Editing a nanobody against the UPF0235 protein BHK69_03685

The starting design is a nanobody with no well-defined position on its target, the UPF0235 protein BHK69_03685 from Alphaproteobacteria. Nothing here is measured: every structure and every effect on binding is a prediction.

The target sequence: MPAWRESPDGLLLSVRLTPRGGRDGLDGVETLADGREVLKVRVRASPSDGEANAALVALLAKLLGLPRSRVTLVAGASARSKTVLLEGDSATLLARLAAFLAAG

The starting nanobody: QVQLQESGGGVVGPGGSLRLACAFSGRISDNYFLAWFRQTPGEERDFVAAILLGSGAVSYGDFVEGRFTITRDNAKNTVNLQMNFLKPEDTADYYCAAFDKRRLNPRNAYWGQGTQVTVSS

Structure prediction before any mutation:
């Protein structure tokens, strides 16, 4: 299962978030033990009181050129594995994601 | 197989303009997008711009700040990068690459050979 899929409203991402990661950024795509793919993301923020979730939303909004209101955590608020909705043109969002993954 | 060839690089003074072209051959489906990257010696590749071949949707790297425009010319099978207000820090080798949007791993992408852009006073 890919780390992303298109939806009528944009793009749904499967994310694995690592708080206290030294810096904010994308770490690539990881295949989990059950065969699911996730986009690995690290943030500096601590895991407590929703700080890591807020940092994730802010990071994705910045990287993808979206206002924060168009980045929604739709599942996994209390888990490392999360689902994020990116509202917008899915083709542009995919191009931006691929470009950031290629930059490493 | 898909082959990419860049052209249009050269030397220009600060504030000048250049137009890069990425010519692609072979069959490229609408599931692909083309992207421009740039690289200076000793540094990592920087994302410049991308365009989806199906929809024409575009995206730009943050440092572009409205100075560059990516377009597609269907008649010539090229994707062009118009670069305006060039600065010395834009000096780099510019590469085009084609990615399948369903398989974004860069190891699966097609890469061109690069074209040098030099901005000097």
């Amino acid at each position: 299962m890919p780390a992303w899929r298109e939806s009528p409203d944009g793009l749904l991402l499967s994310v694995r978030l690592t708080p206290r990661g030294g810096r904010d950024g994308l770490d690539g795509v990881e295949t989990l033990a059950d065969g699911r793919e996730v986009l690995k993301v690290r943030v500096r923020a601590s895991p407590s009181d929703g700080e890591a979730n807020a940092a994730l939303v802010a990071l994705l909004a910045k990287l993808l050129g979206l206002p924060r209101s168009r980045v929604t955590l739709v599942a996994g608020a209390s888990a490392r594995s999360k689902t994020v909705l990116l509202e917008g043109d899915s083709a542009t969002l995919l191009a931006r994601l691929a470009a950031f993954l290629a930059a490493g | 197989q898909v082959q990419l060839q860049e052209s249009g690089g050269g030397v220009v003074g600060p504030g000048g303009s250049l137009r890069l072209a990425c010519a692609f051959s072979g069959r490229i489906s609408d599931n692909y997008f083309l992207a421009w990257f740039r690289q200076t010696p000793g540094e990592e590749r920087d994302f410049v711009a991308a365009i989806l071949l199906g929809s024409g949707a575009v995206s730009y790297g943050d440092f572009v700040e409205g100075r560059f425009t990516i377009t597609r010319d269907n008649a010539k099978n090229t994707v062009n990068l118009q670069m305006n207000f060039l600065k010395p820090e834009d000096t780099a080798d510019y590469y085009c690459a084609a990615f399948d949007k369903r398989r974004l791993n860069p190891r699966n992408a097609y890469w061109g050979q690069g074209t040098q852009v030099t901005v000097s006073s």

Residues are numbered sequentially along each chain, without an antibody numbering scheme, and belong to the nanobody unless marked as the target's. Each mutant is made from, and compared with, the best design so far, called the reference.

The first mutant has tyrosine in place of Leu52 in the CDR2 loop, with tyrosine in place of Phe99 and valine in place of Leu104 in CDR3. The short version: likely worse binding. Neither design settles on the target, so contacts cannot say why.

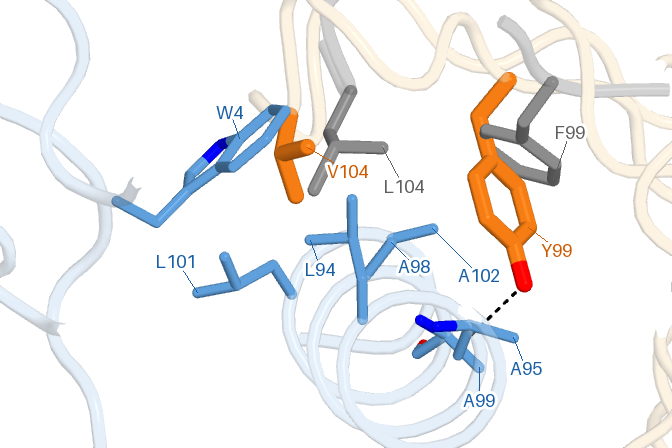
Valine in place of Leu104 and tyrosine in place of Phe99 near target Trp4 and Ala98, with old side chains gray, new ones orange and target residues blue. Each close-up shows one of several predicted models, with close polar atoms joined by dashes; the text follows the consensus of the predictions, so the two can differ.

Per the model, phenylalanine in place of Ala57 with alanine in place of Phe99 probably impairs recognition of the target. CDR2 gains an aromatic ring and CDR3 loses one, but the placement remains too uncertain to interpret.

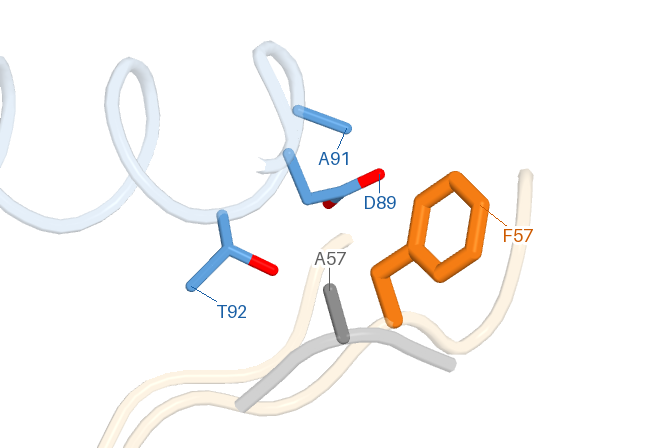
Phenylalanine in place of Ala57, near target Asp89, Ala91 and Thr92.

The mutant with phenylalanine in place of Leu104 and threonine in place of Pro106 is predicted to bind about as tightly as the reference. These CDR3 edits yield no clear interface and are not kept.

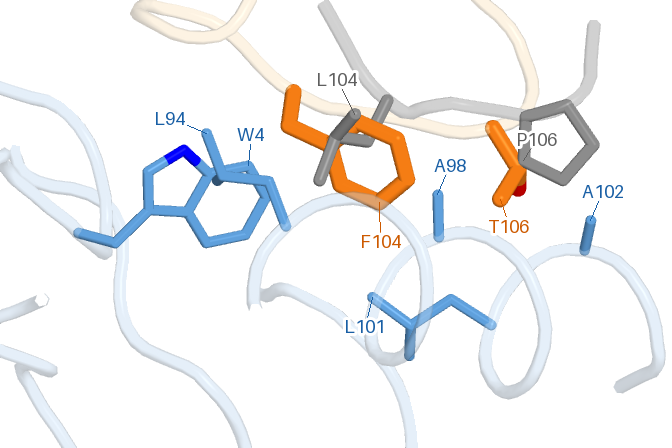
Phenylalanine in place of Leu104 and threonine in place of Pro106, near target Trp4 and Leu101.

With alanine in place of Ser59 in CDR2 and glycine in place of Asn105 in CDR3, predicted affinity is gained. The nanobody now settles against the target's C-terminal helix and the nearby target strand residue Trp4. Ala59 rests on target Thr92, while Gly105 grazes target Leu101 and Ala102. Shedding two polar groups may ease the approach to this largely nonpolar surface, though neither edit can be credited alone. This mutant becomes the reference.

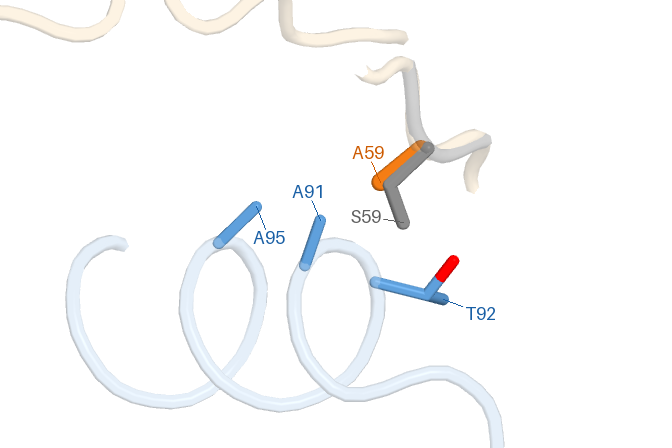
Alanine in place of Ser59 near target Ala91, Thr92 and Ala95, with the old binder laid onto the new pose.

Next come tyrosine in place of Phe99, phenylalanine in place of Leu104 and asparagine in place of Gly105. In short, binding is likely worse. In the reference, Phe99 meets target Ala102, and Leu104 nestles among target Trp4, Leu97, Ala98 and Leu101. The mutant loses its defined position, perhaps because the added bulk crowds that fit.

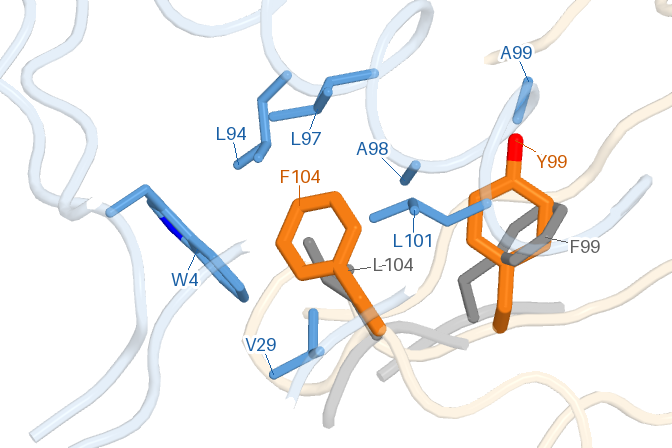
Phenylalanine in place of Leu104 and tyrosine in place of Phe99, near target Trp4, Ala98 and Leu101.

Tryptophan in place of Phe99 with histidine in place of Gly105 probably leaves recognition intact, per the model. The larger ring extends its contact from target Ala102 to target Ala98 and Ala99. His105 reaches target Val29, and Leu104 picks up target Leu94. The extra contacts bring no clear advantage, so the reference stays.

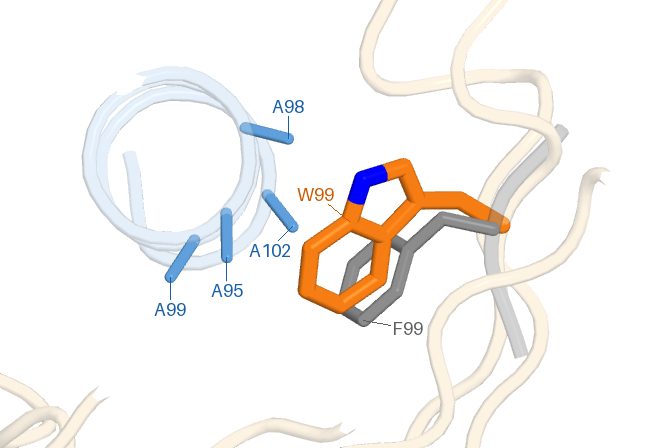
Tryptophan in place of Phe99, near target Ala98, Ala99 and Ala102.

The mutant with tyrosine in place of Lys101, methionine in place of Leu104 and leucine in place of Pro106 is expected to bind less tightly than the reference. Lys101 in CDR3 normally lies against target Trp4 and Leu94, with a backbone hydrogen bond to that tryptophan, while Pro106 meets target Ala102 and Gly104. With both replaced along with the well-nested leucine, no reliable placement remains.

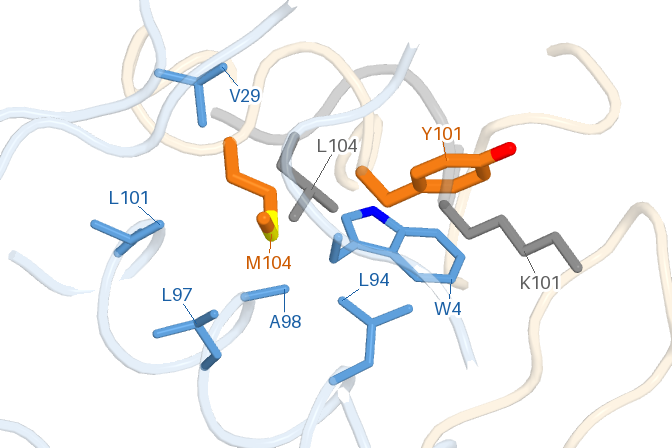
Methionine in place of Leu104 and tyrosine in place of Lys101, near target Trp4, Leu94 and Leu101.

With isoleucine in place of Arg103 and glutamate in place of Gly105, predicted affinity drops and the position becomes uncertain. Arg103 has no lasting target contact to lose. A charge beside target Leu101 could be costly, but so could a change in the shape of CDR3.

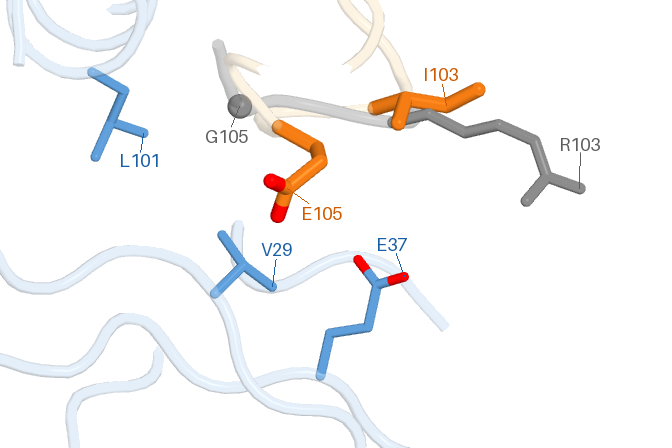
Glutamate in place of Gly105 and isoleucine in place of Arg103, near target Val29, Glu37 and Leu101.

The short version for asparagine in place of Phe33 and aspartate in place of Lys101: likely worse binding. Phe33 in CDR1 covers target Leu94 and Ala95, and the lysine leans on the same leucine. Short polar side chains are plausibly poor substitutes on this greasy patch, and the mutant fails to settle.

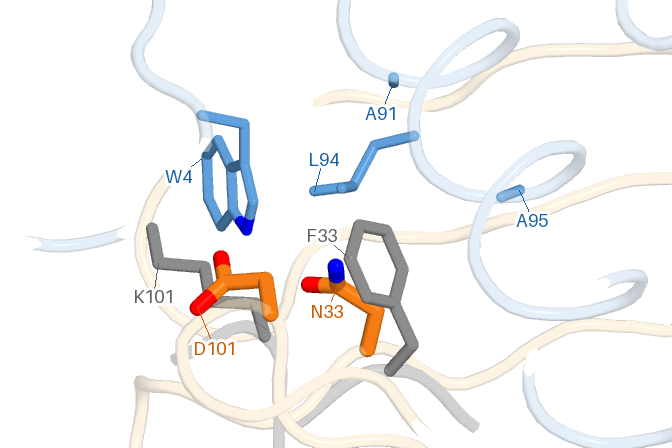
Aspartate in place of Lys101 and asparagine in place of Phe33, near target Trp4, Leu94 and Ala95.

Per the model, combining serine in place of Ala50, threonine in place of Val58 and isoleucine in place of Gly105 probably impairs recognition. In CDR2, Ala50 only brushes target Ala95, and Val58 target Thr92. Such light contacts hardly explain why the placement is lost, although branched isoleucine may not fit where glycine does.

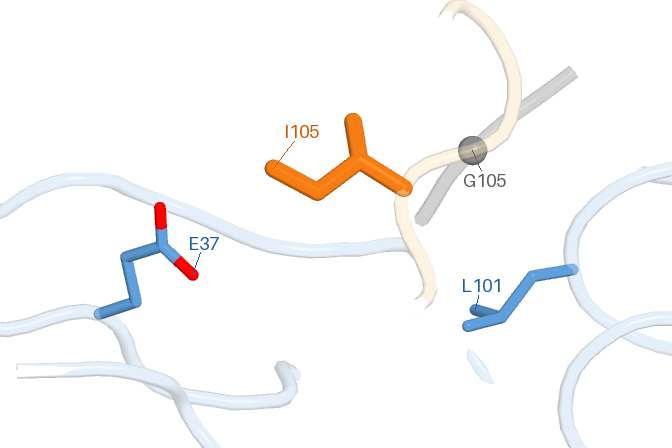
Isoleucine in place of Gly105, near target Glu37 and Leu101.

The mutant with serine in place of Asp100 and alanine in place of Pro106 is predicted to bind more tightly than the reference. Ala106 keeps proline's contact with target Ala102, gives up target Gly104, and forms a backbone-to-backbone hydrogen bond with target Leu101. Alanine has the backbone NH that proline lacks, which may allow this bond. Neither residue at position 100 holds a target contact, though an indirect effect on CDR3 is possible. Both edits enter the reference.

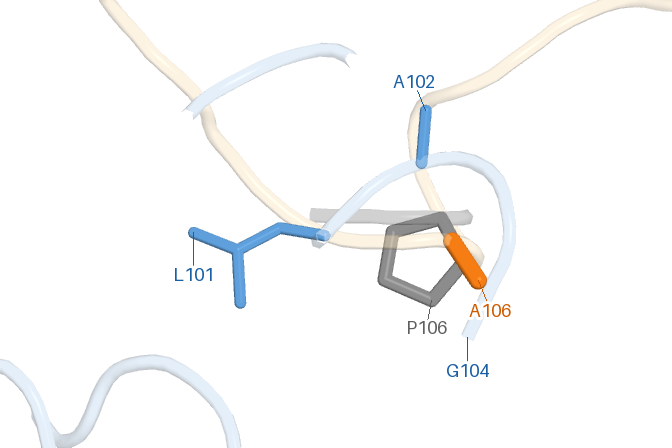
Alanine in place of Pro106, near target Leu101, Ala102 and Gly104.

With aspartate in place of Phe33, tyrosine in place of Phe99 and lysine in place of Gly105, a great deal of predicted affinity is lost. In the reference, the two phenylalanines now cover target Leu94, Ala95, Ala98, Ala99 and Ala102 between them. Charges and a hydroxyl probably suit this nonpolar face badly, and no clear interface survives.

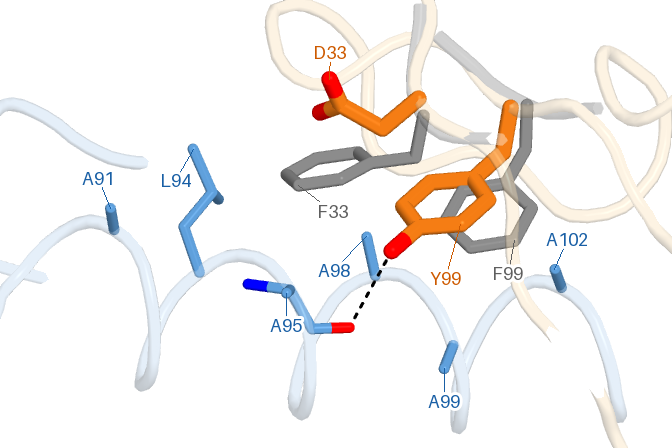
Tyrosine in place of Phe99 and aspartate in place of Phe33, near target Leu94, Ala98 and Ala102.

Another mutant has glycine in place of both Phe33 and Ala57, and glutamine in place of Ala106. The short version: likely far worse binding. It removes a ring from the helix face, trims a faint contact with target Ala91 and enlarges the residue bonded to target Leu101. The missing ring is a plausible, unproven cause of its failure to settle.

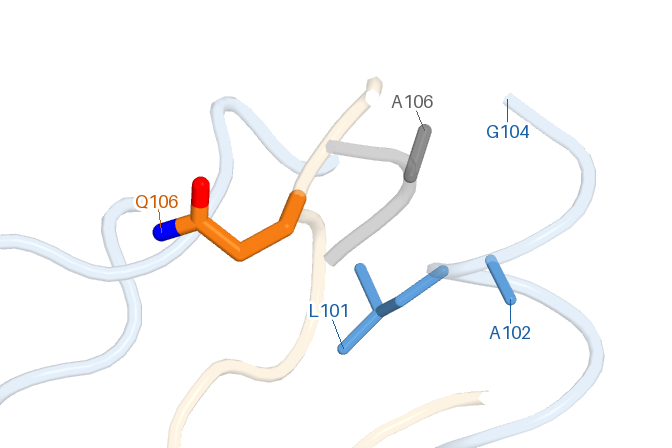
Glutamine in place of Ala106, near target Leu101, Ala102 and Gly104.

According to the model, arginine in place of Lys101 with tyrosine in place of Gly105 probably impairs recognition severely. The placement is lost even though the positive charge is kept. Arginine's broad tip may fit poorly by target Trp4 and Leu94, or the tyrosine may disturb the loop near target Leu101.

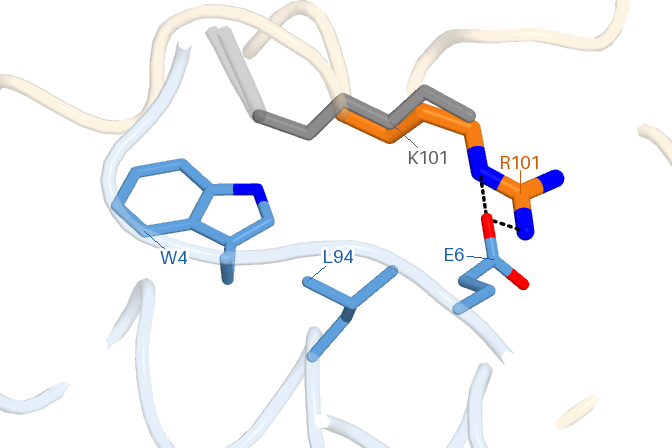
Arginine in place of Lys101, near target Trp4, Glu6 and Leu94.

The mutant with phenylalanine in place of Ala57, isoleucine in place of Phe99 and valine in place of Lys101 is expected to bind far less tightly than the reference. All the new residues are hydrophobic, yet it finds no definite position. The shorter, branched side chains may fail to reach the target's alanines and Trp4, or the new ring may crowd target Ala91.

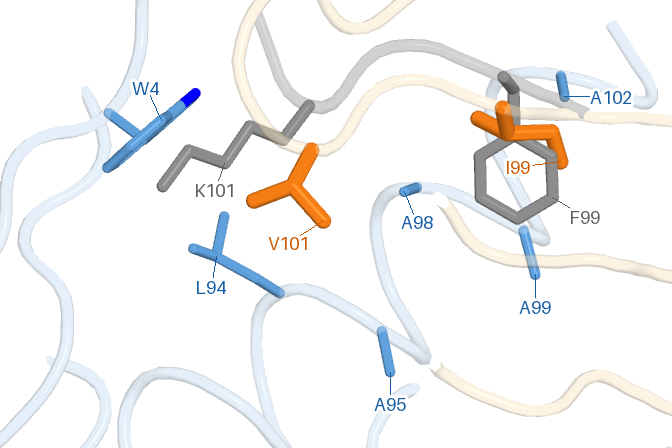
Isoleucine in place of Phe99 and valine in place of Lys101, near target Trp4, Leu94 and Ala102.

Tryptophan in place of Phe99 and histidine in place of Gly105 now return on the updated reference, and predicted affinity falls. Trp99 covers the same target alanines that Phe99 already reaches. His105 touches target Val29 and hydrogen-bonds to its backbone, but Ala59 loses target Thr92 and Ala106 loses its bond to target Leu101. The earlier reference has no such bond to lose, which may explain why the same edits are neutral there.

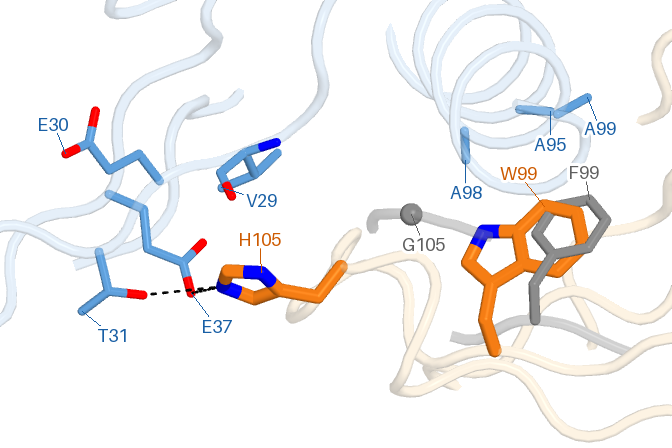
Tryptophan in place of Phe99 and histidine in place of Gly105, near target Val29, Ala98 and Ala99.

The short version for threonine in place of Val58 and tyrosine in place of both Arg102 and Asn108: likely far better binding. Where Arg102 in CDR3 only skims target Glu37, Tyr102 lies against target Pro2 and Trp4, whose rings are natural partners for an aromatic side chain. Thr58 turns a glancing contact with target Thr92 into a backbone hydrogen bond. Position 108 still has no lasting contact, while framework Trp111 gains target Ala103 and Ala106 slips off target Ala102. Tyr102 is an appealing explanation, since Thr58 also appears in a poorer mutant, but no edit is tested alone. All three are kept.

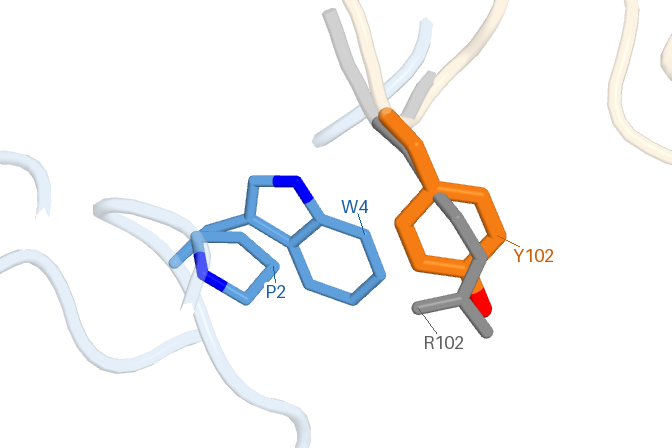
Tyrosine in place of Arg102, near target Pro2 and Trp4.

This mutant is the best design overall, carrying Thr58, Ala59, Ser100, Tyr102, Gly105, Ala106 and Tyr108. It is predicted to bind far better than the start, with moderate confidence in its interface.

Its sequence: QVQLQESGGGVVGPGGSLRLACAFSGRISDNYFLAWFRQTPGEERDFVAAILLGSGATAYGDFVEGRFTITRDNAKNTVNLQMNFLKPEDTADYYCAAFSKYRLGARYAYWGQGTQVTVSS

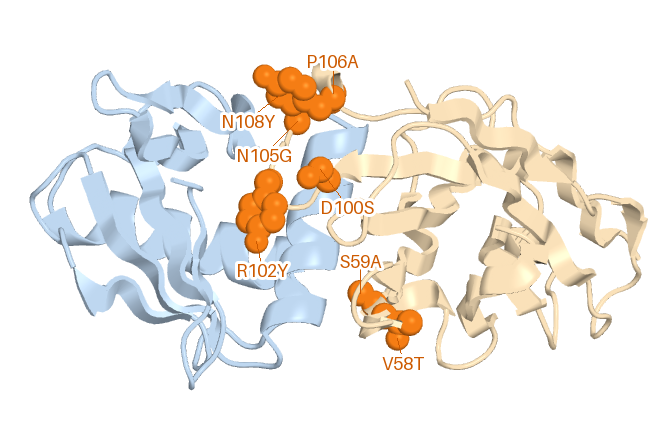
The final complex, with the target pale blue, the nanobody pale orange and side chains that differ from the start as orange spheres.

The predictions favor a binder that covers the target's alanine-rich helix with aromatic side chains: Phe33 and Phe99, supported by framework Phe37, Phe47 and Trp111. Beside the helix, they favor Lys101 and Tyr102 against target Trp4, and Leu104 against target Val29, Ala98 and Leu101. Small residues at 59, 105 and 106 complete the fit. Polar anchors come from backbone hydrogen bonds linking Thr58, Tyr60, Lys101 and Ala106 to target Thr92, Arg96, Trp4 and Leu101 respectively, and from a salt bridge between Asp62 and target Arg96.

The predictions disfavor removing the rings at 33 or 99, putting tyrosine at 99, or replacing Lys101. No mutant replacing Leu104 or Gly105 improves on its reference, although histidine at 105 can be accommodated. Because every mutant combines edits, these preferences are inferences, and they suggest that shape and backbone fit matter more here than simply adding hydrophobic bulk.